The target, a DUF1249 domain-containing protein from Halomonadaceae, has this sequence: MHRHETSITLNDLIYAVIPNLNSAEKLVFSTLDSLIEEATTPLDILKRTEQRQAFGLEVHRIRINLEHLLNSYRPEVDAILRSEGEHQGPVVEADHHEADAIRSAIDIYQHVCAFQRGERPHPHLNAKSSWQTFIAQTVTAWHQHCLYNVAIGLSGLPV

The starting design, a 63-residue minibinder, has this one: MTKKELRKKILEVVKQRDKVADEIQRKSNNGEDYEEESREFSALSEKFDELYEQLQEVEKAEQ

Structure prediction before any mutation:
């Protein structure tokens, strides 16, 4: 099923998907680090550290698969970069792992943006607490996704 | 706005957002408050999405 990624071009991957992931992951890591720093009990420290590790594993898996995909399109990537984005390049054809990485990268960015765009908390609610709760819930969902990816990827971590 | 102008603005927004994200990371590492920078990051991301939507509409209209 290619519902979320049908018709993405190599240009879209280079100039939208990857830059948005790069920016979004910095914000998520910073939030998780703040949650760890704020933790007051050993149990909370452990939980929040595990959430950070789970997110890190998901990001690592995404990056490995995106790198594999970009390497398979190296001449086209070079052409797009030389044209400063004027060339669209091909519609990306990806294996299951690469397609999942694209979807996960888009999903991370969209979750970060959905909080800002679709969640407009009442001003009297602590905006920091609402953001931290949203991130903690989102990391929990990504953690379940990461466990699935580990199970699938057990056969091949050559590098 | 032309496709070329939209691409330029999008690249500028990405560059600005990356600087804000780097500042968030620096402040977080130093235990400093970064709420203002988080709001700036969000505003730049909304601007990116708006500009990228416009770029896609211009590209669609040319097809």
């Amino acid at each position: 099923m290619h519902r979320h990624e049908t018709s993405i071009t190599l240009n879209d991957l280079i100039y939208a998907v990857i830059p948005n992931l790069n920016s979004a992951e910095k914000l998520v890591f910073s939030t998780l680090d703040s949650l760890i720093e704020e933790a007051t009990t050993p149990l909370d420290i452990l939980k929040r550290t595990e959430q950070r590790q789970a997110f890190g594993l998901e990001v690592h898996r995404i990056r490995i698969n995106l790198e594999h995909l970009l390497n398979s399109y190296r001449p086209e990537v070079d052409a797009i970069l030389r044209s400063e984005g004027e060339h669209q390049g091909p519609v990306v054809e990806a294996d299951h792992h690469e397609a999942d990485a694209i979807r996960s990268a888009i999903d991370i960015y969209q979750h970060v943006c959905a909080f800002q765009r679709g969640e407009r908390p009442h001003p009297h609610l602590n905006a920091k607490s609402s953001w931290q709760t949203f991130i903690a819930q989102t990391v929990t969902a990504w953690h379940q996704h990461c466990l699935y990816n580990v199970a699938i990827g057990l056969s091949g971590l050559p590098v | 706005m032309t496709k070329k102008e939209l691409r330029k603005k999008i690249l500028e927004v990405v560059k600005q957002r990356d600087k804000v994200a780097d500042e968030i990371q620096r402040k977080s590492n130093n235990g400093e408050d970064y709420e203002e920078e988080s709001r700036e990051f969000s505003a730049l991301s909304e601007k990116f999405d708006e500009l990228y939507e416009q770029l896609q509409e211009v590209e669609k209209a040319e097809q």

The site is mostly helical, covering the target's surface from Asn11 to Glu37 and from Tyr109 to Arg117, along with a loop at Glu84 to Glu86. The binder lays two helices against it. All structures and changes in binding here are computed, not measured. Each trial mutates the binder and is compared with the baseline, the best design so far.

What does A21D+D49V do to the starting design? It is expected to hurt badly, leaving no reliable pose. Ala21, on the binder's first helix, rested against the target's Lys26, while Asp49, on the second, hydrogen-bonded to the target's Tyr109. One mutation adds charge at a close contact and the other removes a polar partner, but their effects cannot be separated.

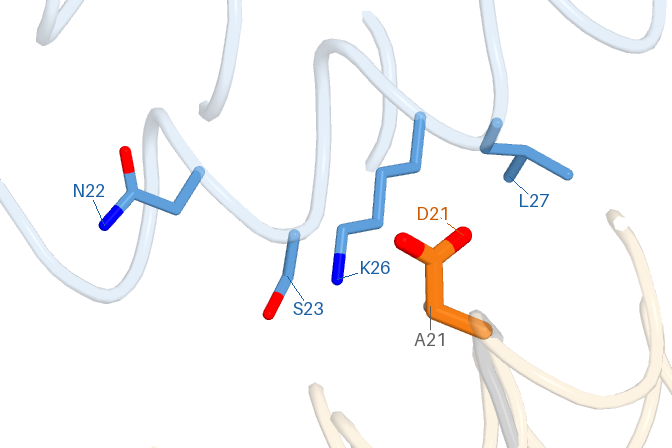
A21D overlaid on the earlier pose near target Ser23, Lys26 and Leu27, with the old side chain gray, the new one orange and target residues blue. Each close-up shows one of several predicted models, with close polar atoms joined by dashes; a bond that most other predictions lack is treated as absent in the text.

How does F41R fare? A large loss of binding is predicted. Phe41, on the second helix, lay against the target's Ser23 and Leu27. Arginine still reaches Leu27 and hydrogen-bonds to the target's Ser23 and Gln116, but the binder's Arg17 and Asp18 lose their bonds to Ser23, and Arg17 its bond to Tyr109. A charge probably suits this partly nonpolar patch poorly.

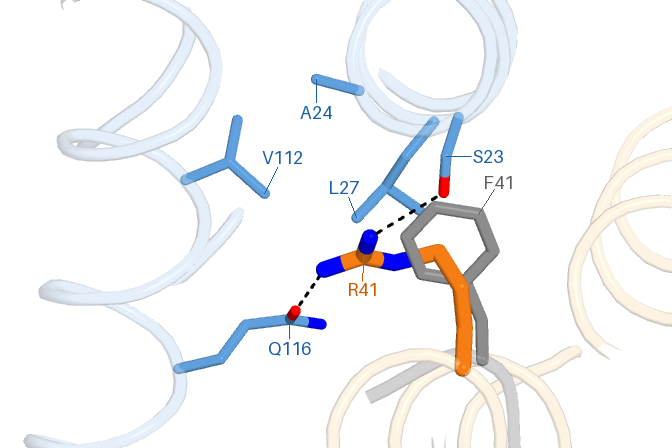
F41R beside target Ser23, Leu27, Val112 and Gln116.

Can leucine stand in for phenylalanine, as in F48L? This is expected to hurt greatly. Phe48, on the second helix, covered the target's Ala16 and Asn20, and with leucine the binder cannot be placed with confidence. Greasiness alone seems insufficient where a broad, flat ring sat.

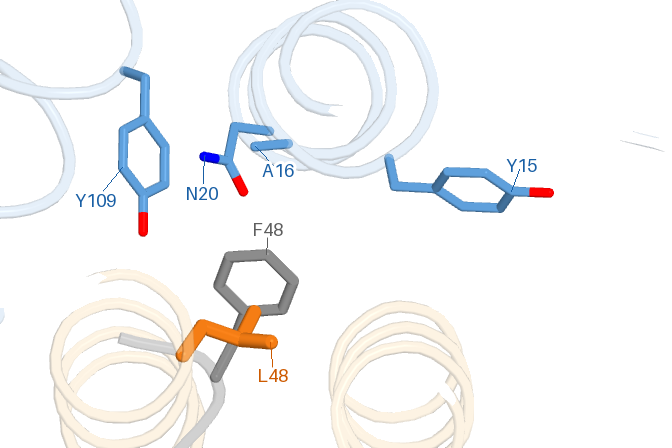
F48L beside target Tyr15, Ala16, Asn20 and Tyr109.

What about S38R+S45N, both on the second helix? Predicted binding falls sharply, and the pose becomes uncertain. Ser38 had no lasting contact, and Ser45 only grazed the target's Tyr109 and Cys113. Either larger side chain might crowd the interface.

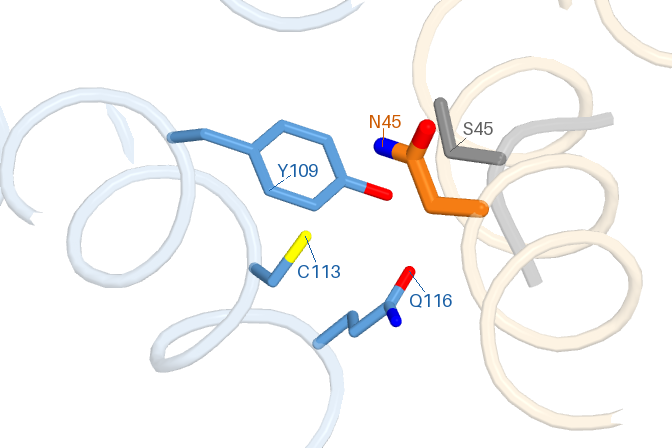
S45N beside target Tyr109, Cys113 and Gln116.

What happens with I24T+F48L? The pair is expected to hurt severely, with no dependable pose. Ile24, on the first helix, brushed the target's Leu27 and Ser30. Since F48L alone does similar damage, this says little about threonine.

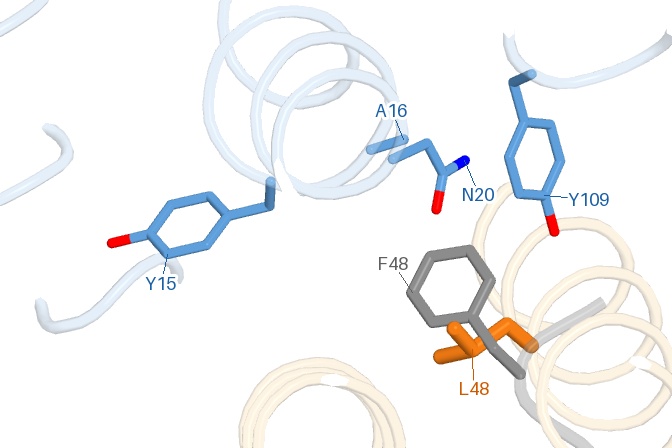
F48L, from I24T+F48L, near target Ala16 and Asn20.

What does S28A+N29K do at the end of the first helix? It is expected to help, and becomes the baseline. Ser28 skimmed the target's Ser30, Asp33, Ser34 and Glu37, whereas alanine settles against Ser30. Position 29 makes no lasting contact before or after. Alanine may fit better and steady the helix, and lysine may complement the acidic surface nearby, but neither is tested alone.

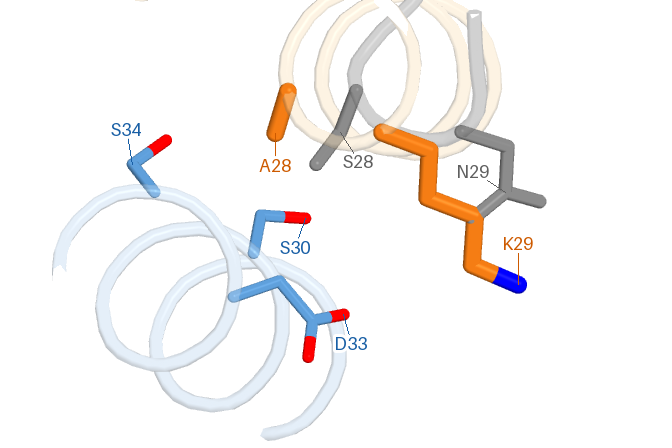
S28A+N29K near target Ser30, Asp33 and Ser34.

How does this baseline respond to K4A+F41D? The pair is expected to hurt heavily, and no convincing pose emerges. Lys4, early in the first helix, had no regular partner, while Phe41 nestled against the target's Ser23, Leu27 and Val112. A carboxylate among those nonpolar groups is the likelier culprit, echoing F41R.

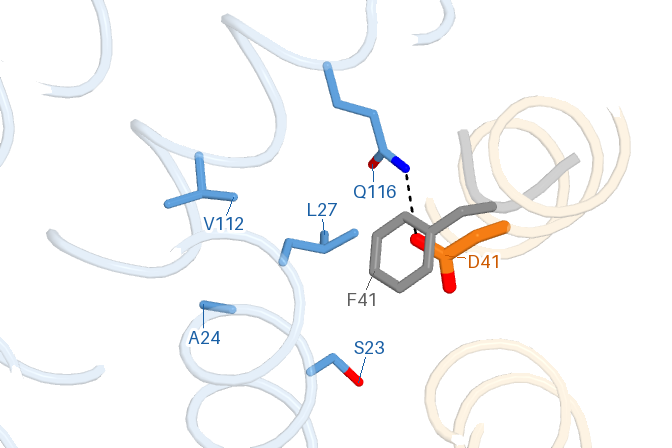
F41D beside target Ser23, Leu27 and Val112.

What if the first helix takes D18H+Q25H? Binding is predicted to be far weaker. Asp18 hydrogen-bonded to the target's Ser23, but His18 leans on its Lys26 instead. His25 bonds to the target's Ser30, which glutamine only grazed. Meanwhile the binder's Arg17 stops packing on Asn20, and its Tyr34 loses a bond to the target's Ser34, so the rings may unsettle the wider fit.

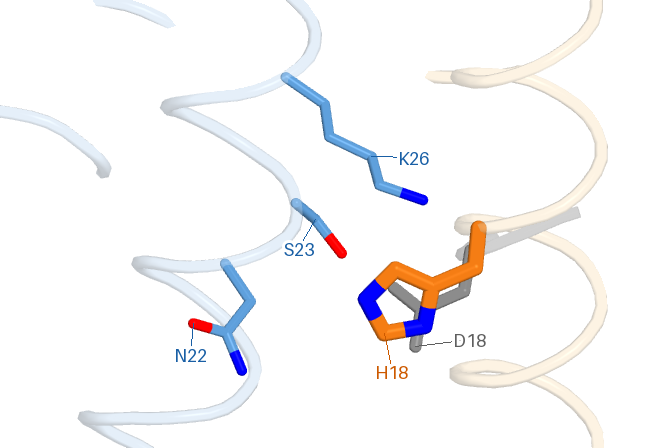
D18H beside target Asn22, Ser23 and Lys26.

What about a larger ring, with F48W? It is expected to hurt a great deal. Tryptophan still covers the target's Ala16 and Asn20, but the binder's Arg17 slips off Asn20 and its Gln56 loses a hydrogen bond to the target's Asp12. With leucine also disfavored, the space appears closely matched to phenylalanine.

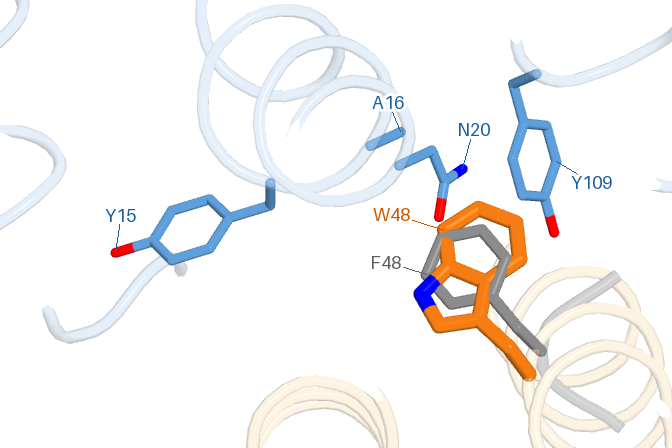
F48W beside target Tyr15, Ala16, Asn20 and Tyr109.

What follows from R17S? Predicted binding drops steeply, and the pose is no longer trustworthy. From the first helix, Arg17 hydrogen-bonded to the target's Asn20, Ser23 and Tyr109 and lay along Asn20 and Ser23. Serine is presumably too short to bridge them.

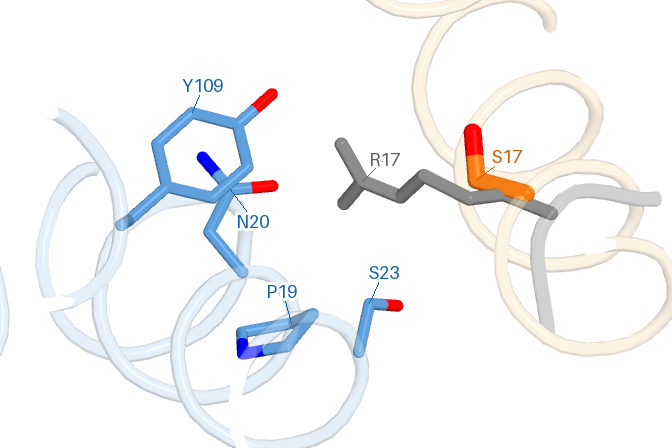
R17S beside target Pro19, Asn20, Ser23 and Tyr109.

How does D49S+Q56I turn out? It is expected to hurt considerably. In this baseline, Asp49 bonded to the target's Tyr109 and formed a salt bridge with its Arg117, while Gln56, late in the second helix, bonded to its Asp12. Neither replacement holds a contact, and the binder's Arg17 comes off Asn20. Either mutation could be responsible.

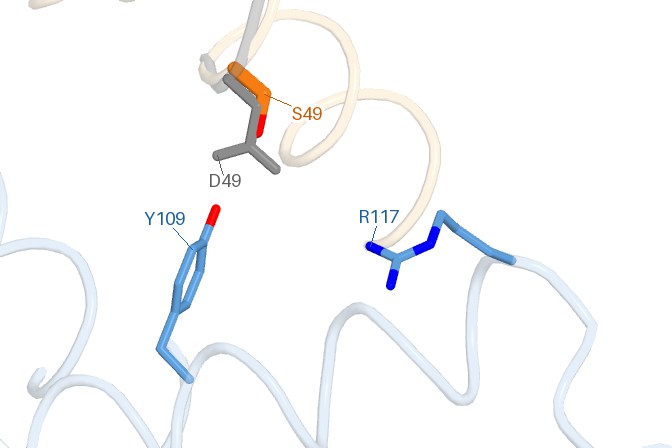
D49S beside target Tyr109 and Arg117.

What does I24T+F48L do on the current baseline? Again it is expected to hurt badly, with no credible pose. Here Ile24 sat against the target's Leu27, so threonine may cost some nonpolar contact, but removing the ring from the target's Ala16 and Asn20 could explain the result alone.

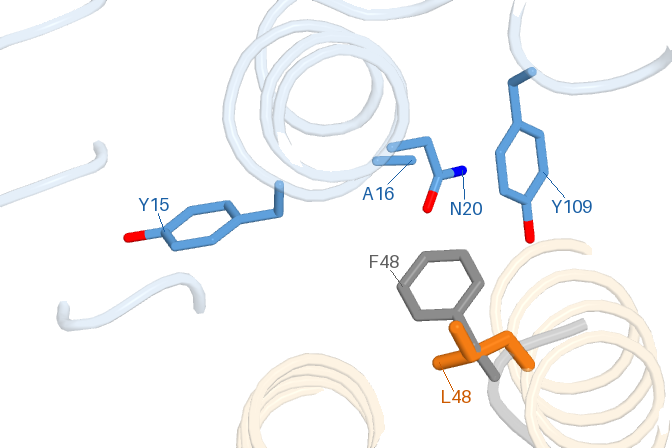
F48L, paired with I24T, near target Tyr15, Ala16, Asn20 and Tyr109.

And A28G+E46R? The prediction is a large setback. Glycine gives up alanine's contact with the target's Ser30 and only skims its Ser34. On the second helix, Glu46 grazed the target's Arg117, but arginine finds no partner. The binder's Gln25 gains contact with Ser30, while its Gln56 lets go of Asp12. A looser helix or repulsion from Arg117 could be to blame.

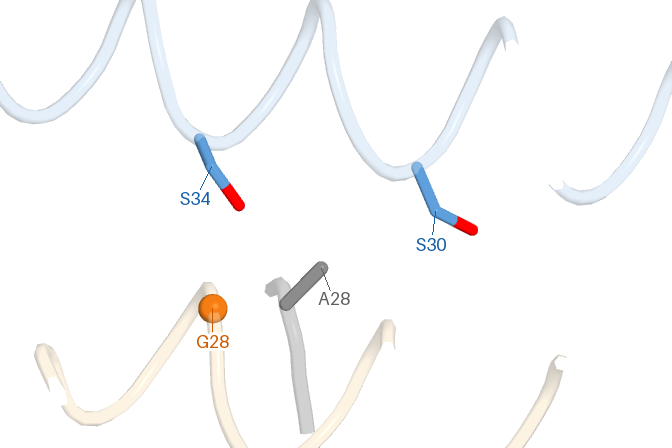
A28G beside target Ser30 and Ser34.

What comes of K4E+E46D? It is expected to hurt, though less drastically. Position 4 stays out of contact. Asp46 turns a glancing contact with the target's Arg117 into a salt bridge, and the binder's Lys3 gains one with the target's Glu86, but the bond from Gln56 to Asp12 disappears. These contacts do not clearly explain the decline.

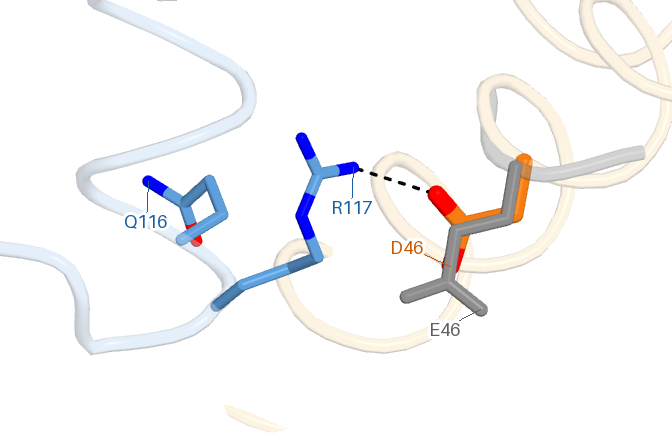
E46D beside target Gln116 and Arg117.

What does Q56R do? This mutation is expected to help and joins the baseline. Glutamine hydrogen-bonded to the target's Asp12; arginine forms a salt bridge there and also bonds to the target's Gln88. A backbone hydrogen bond appears between the binder's Ser45 and Tyr109 as well. A long, positive side chain plausibly suits this acidic edge.

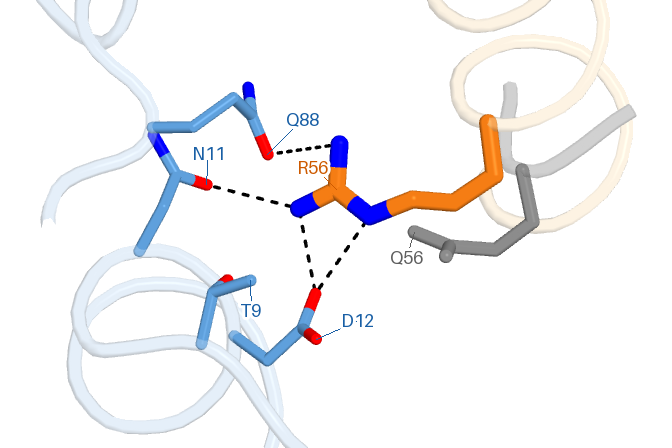
Q56R beside target Thr9, Asn11, Asp12 and Gln88.

How about V14R+K29N? Binding is expected to suffer greatly. On the first helix, Arg14 presses on the target's Pro19, which valine only brushed, and position 29 remains unengaged. The binder's Glu46 gains contact with Arg117, but its Arg17 loses packing on Asn20 and a bond to Ser23, and its Gln25 leaves Lys26. Arg14 may disturb neighboring Arg17, although the lost lysine could also matter.

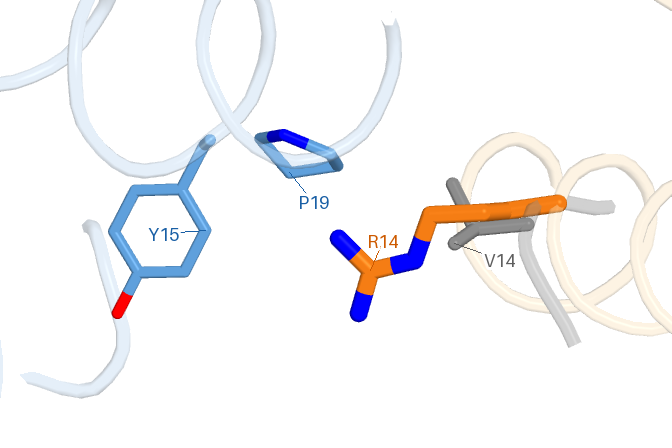
V14R beside target Tyr15 and Pro19.

What is the effect of F41V+S42A? The pair is expected to help and is carried forward. Valine keeps phenylalanine's contact with the target's Leu27 but not with Ser23 or Val112, and alanine rests on the target's Gln116 as serine did. The binder's Val14 closes onto Pro19, while its Arg17 and Asp18 lose their bonds to Ser23, and Ser45 its backbone bond to Tyr109. The contacts do not explain the gain, and neither mutation is isolated. Still, position 41 seems to need nonpolar character more than a ring.

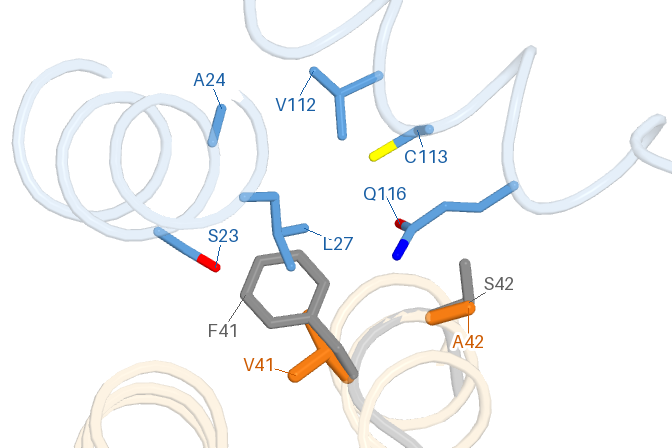
F41V+S42A beside target Ser23, Leu27, Val112 and Gln116.

What happens with D49G? It is expected to make little difference, so the baseline stands. Glycine abandons aspartate's links to the target's Tyr109 and Arg117. The binder's Gln25 gains a backbone bond with Ser30, while its Arg17 and Ser45 stop packing on Asn20 and Tyr109, respectively. Asp49 thus looks dispensable here, which casts suspicion on A21D and Q56I in the earlier pairs without proving either harmful.

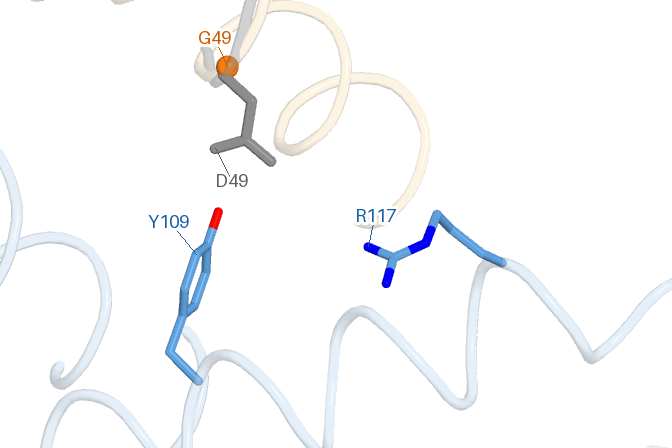
D49G beside target Tyr109 and Arg117.

The best design carries S28A+N29K+F41V+S42A+Q56R and is predicted, with a confidently modelled interface, to bind far better than the start: MTKKELRKKILEVVKQRDKVADEIQRKAKNGEDYEEESREVAALSEKFDELYEQLREVEKAEQ

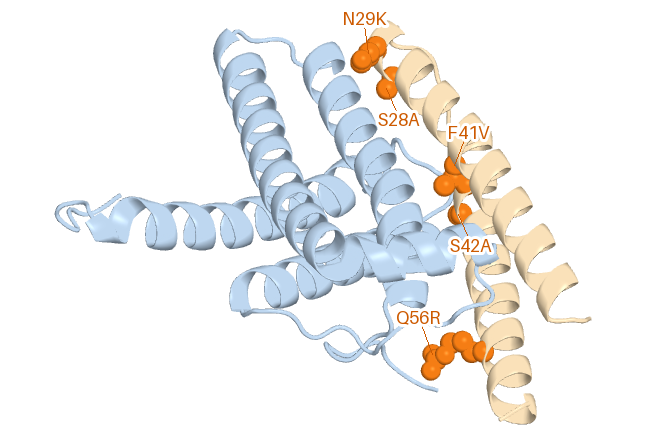
The final complex, with the target pale blue, the binder pale orange and side chains that differ from the start as orange spheres.

For this target, the predictions favor a binder with Arg17 reaching the target's Asn20 and Tyr109, and Phe48 covering its Ala16 and Asn20. They favor a nonpolar residue at binder position 41 against the target's Leu27, and an arginine at 56 near its Asp12, though that salt bridge is not evident in the final model. Alanines at 28 and 42, facing the target's Ser30 and Gln116, are favored along with their partners Lys29 and Val41.

Other modelled contacts were never tested singly: the binder's Leu11, Val14, Ala21 and Ile24 rest on the target's Tyr15, Pro19, Lys26 and Leu27, respectively, while its Arg7, Asp22, Tyr34 and Tyr52 make polar links to the target's Gly85 backbone, Lys26, Ser34 and Asp12.

The predictions argue against shortening Arg17, resizing Phe48 or putting a charge at 41, and less firmly against bulkier residues at 14, 18, 21, 38 and 45. They also caution against valuing a salt bridge for its own sake, since a design can gain one and decline, or lose one and hold steady.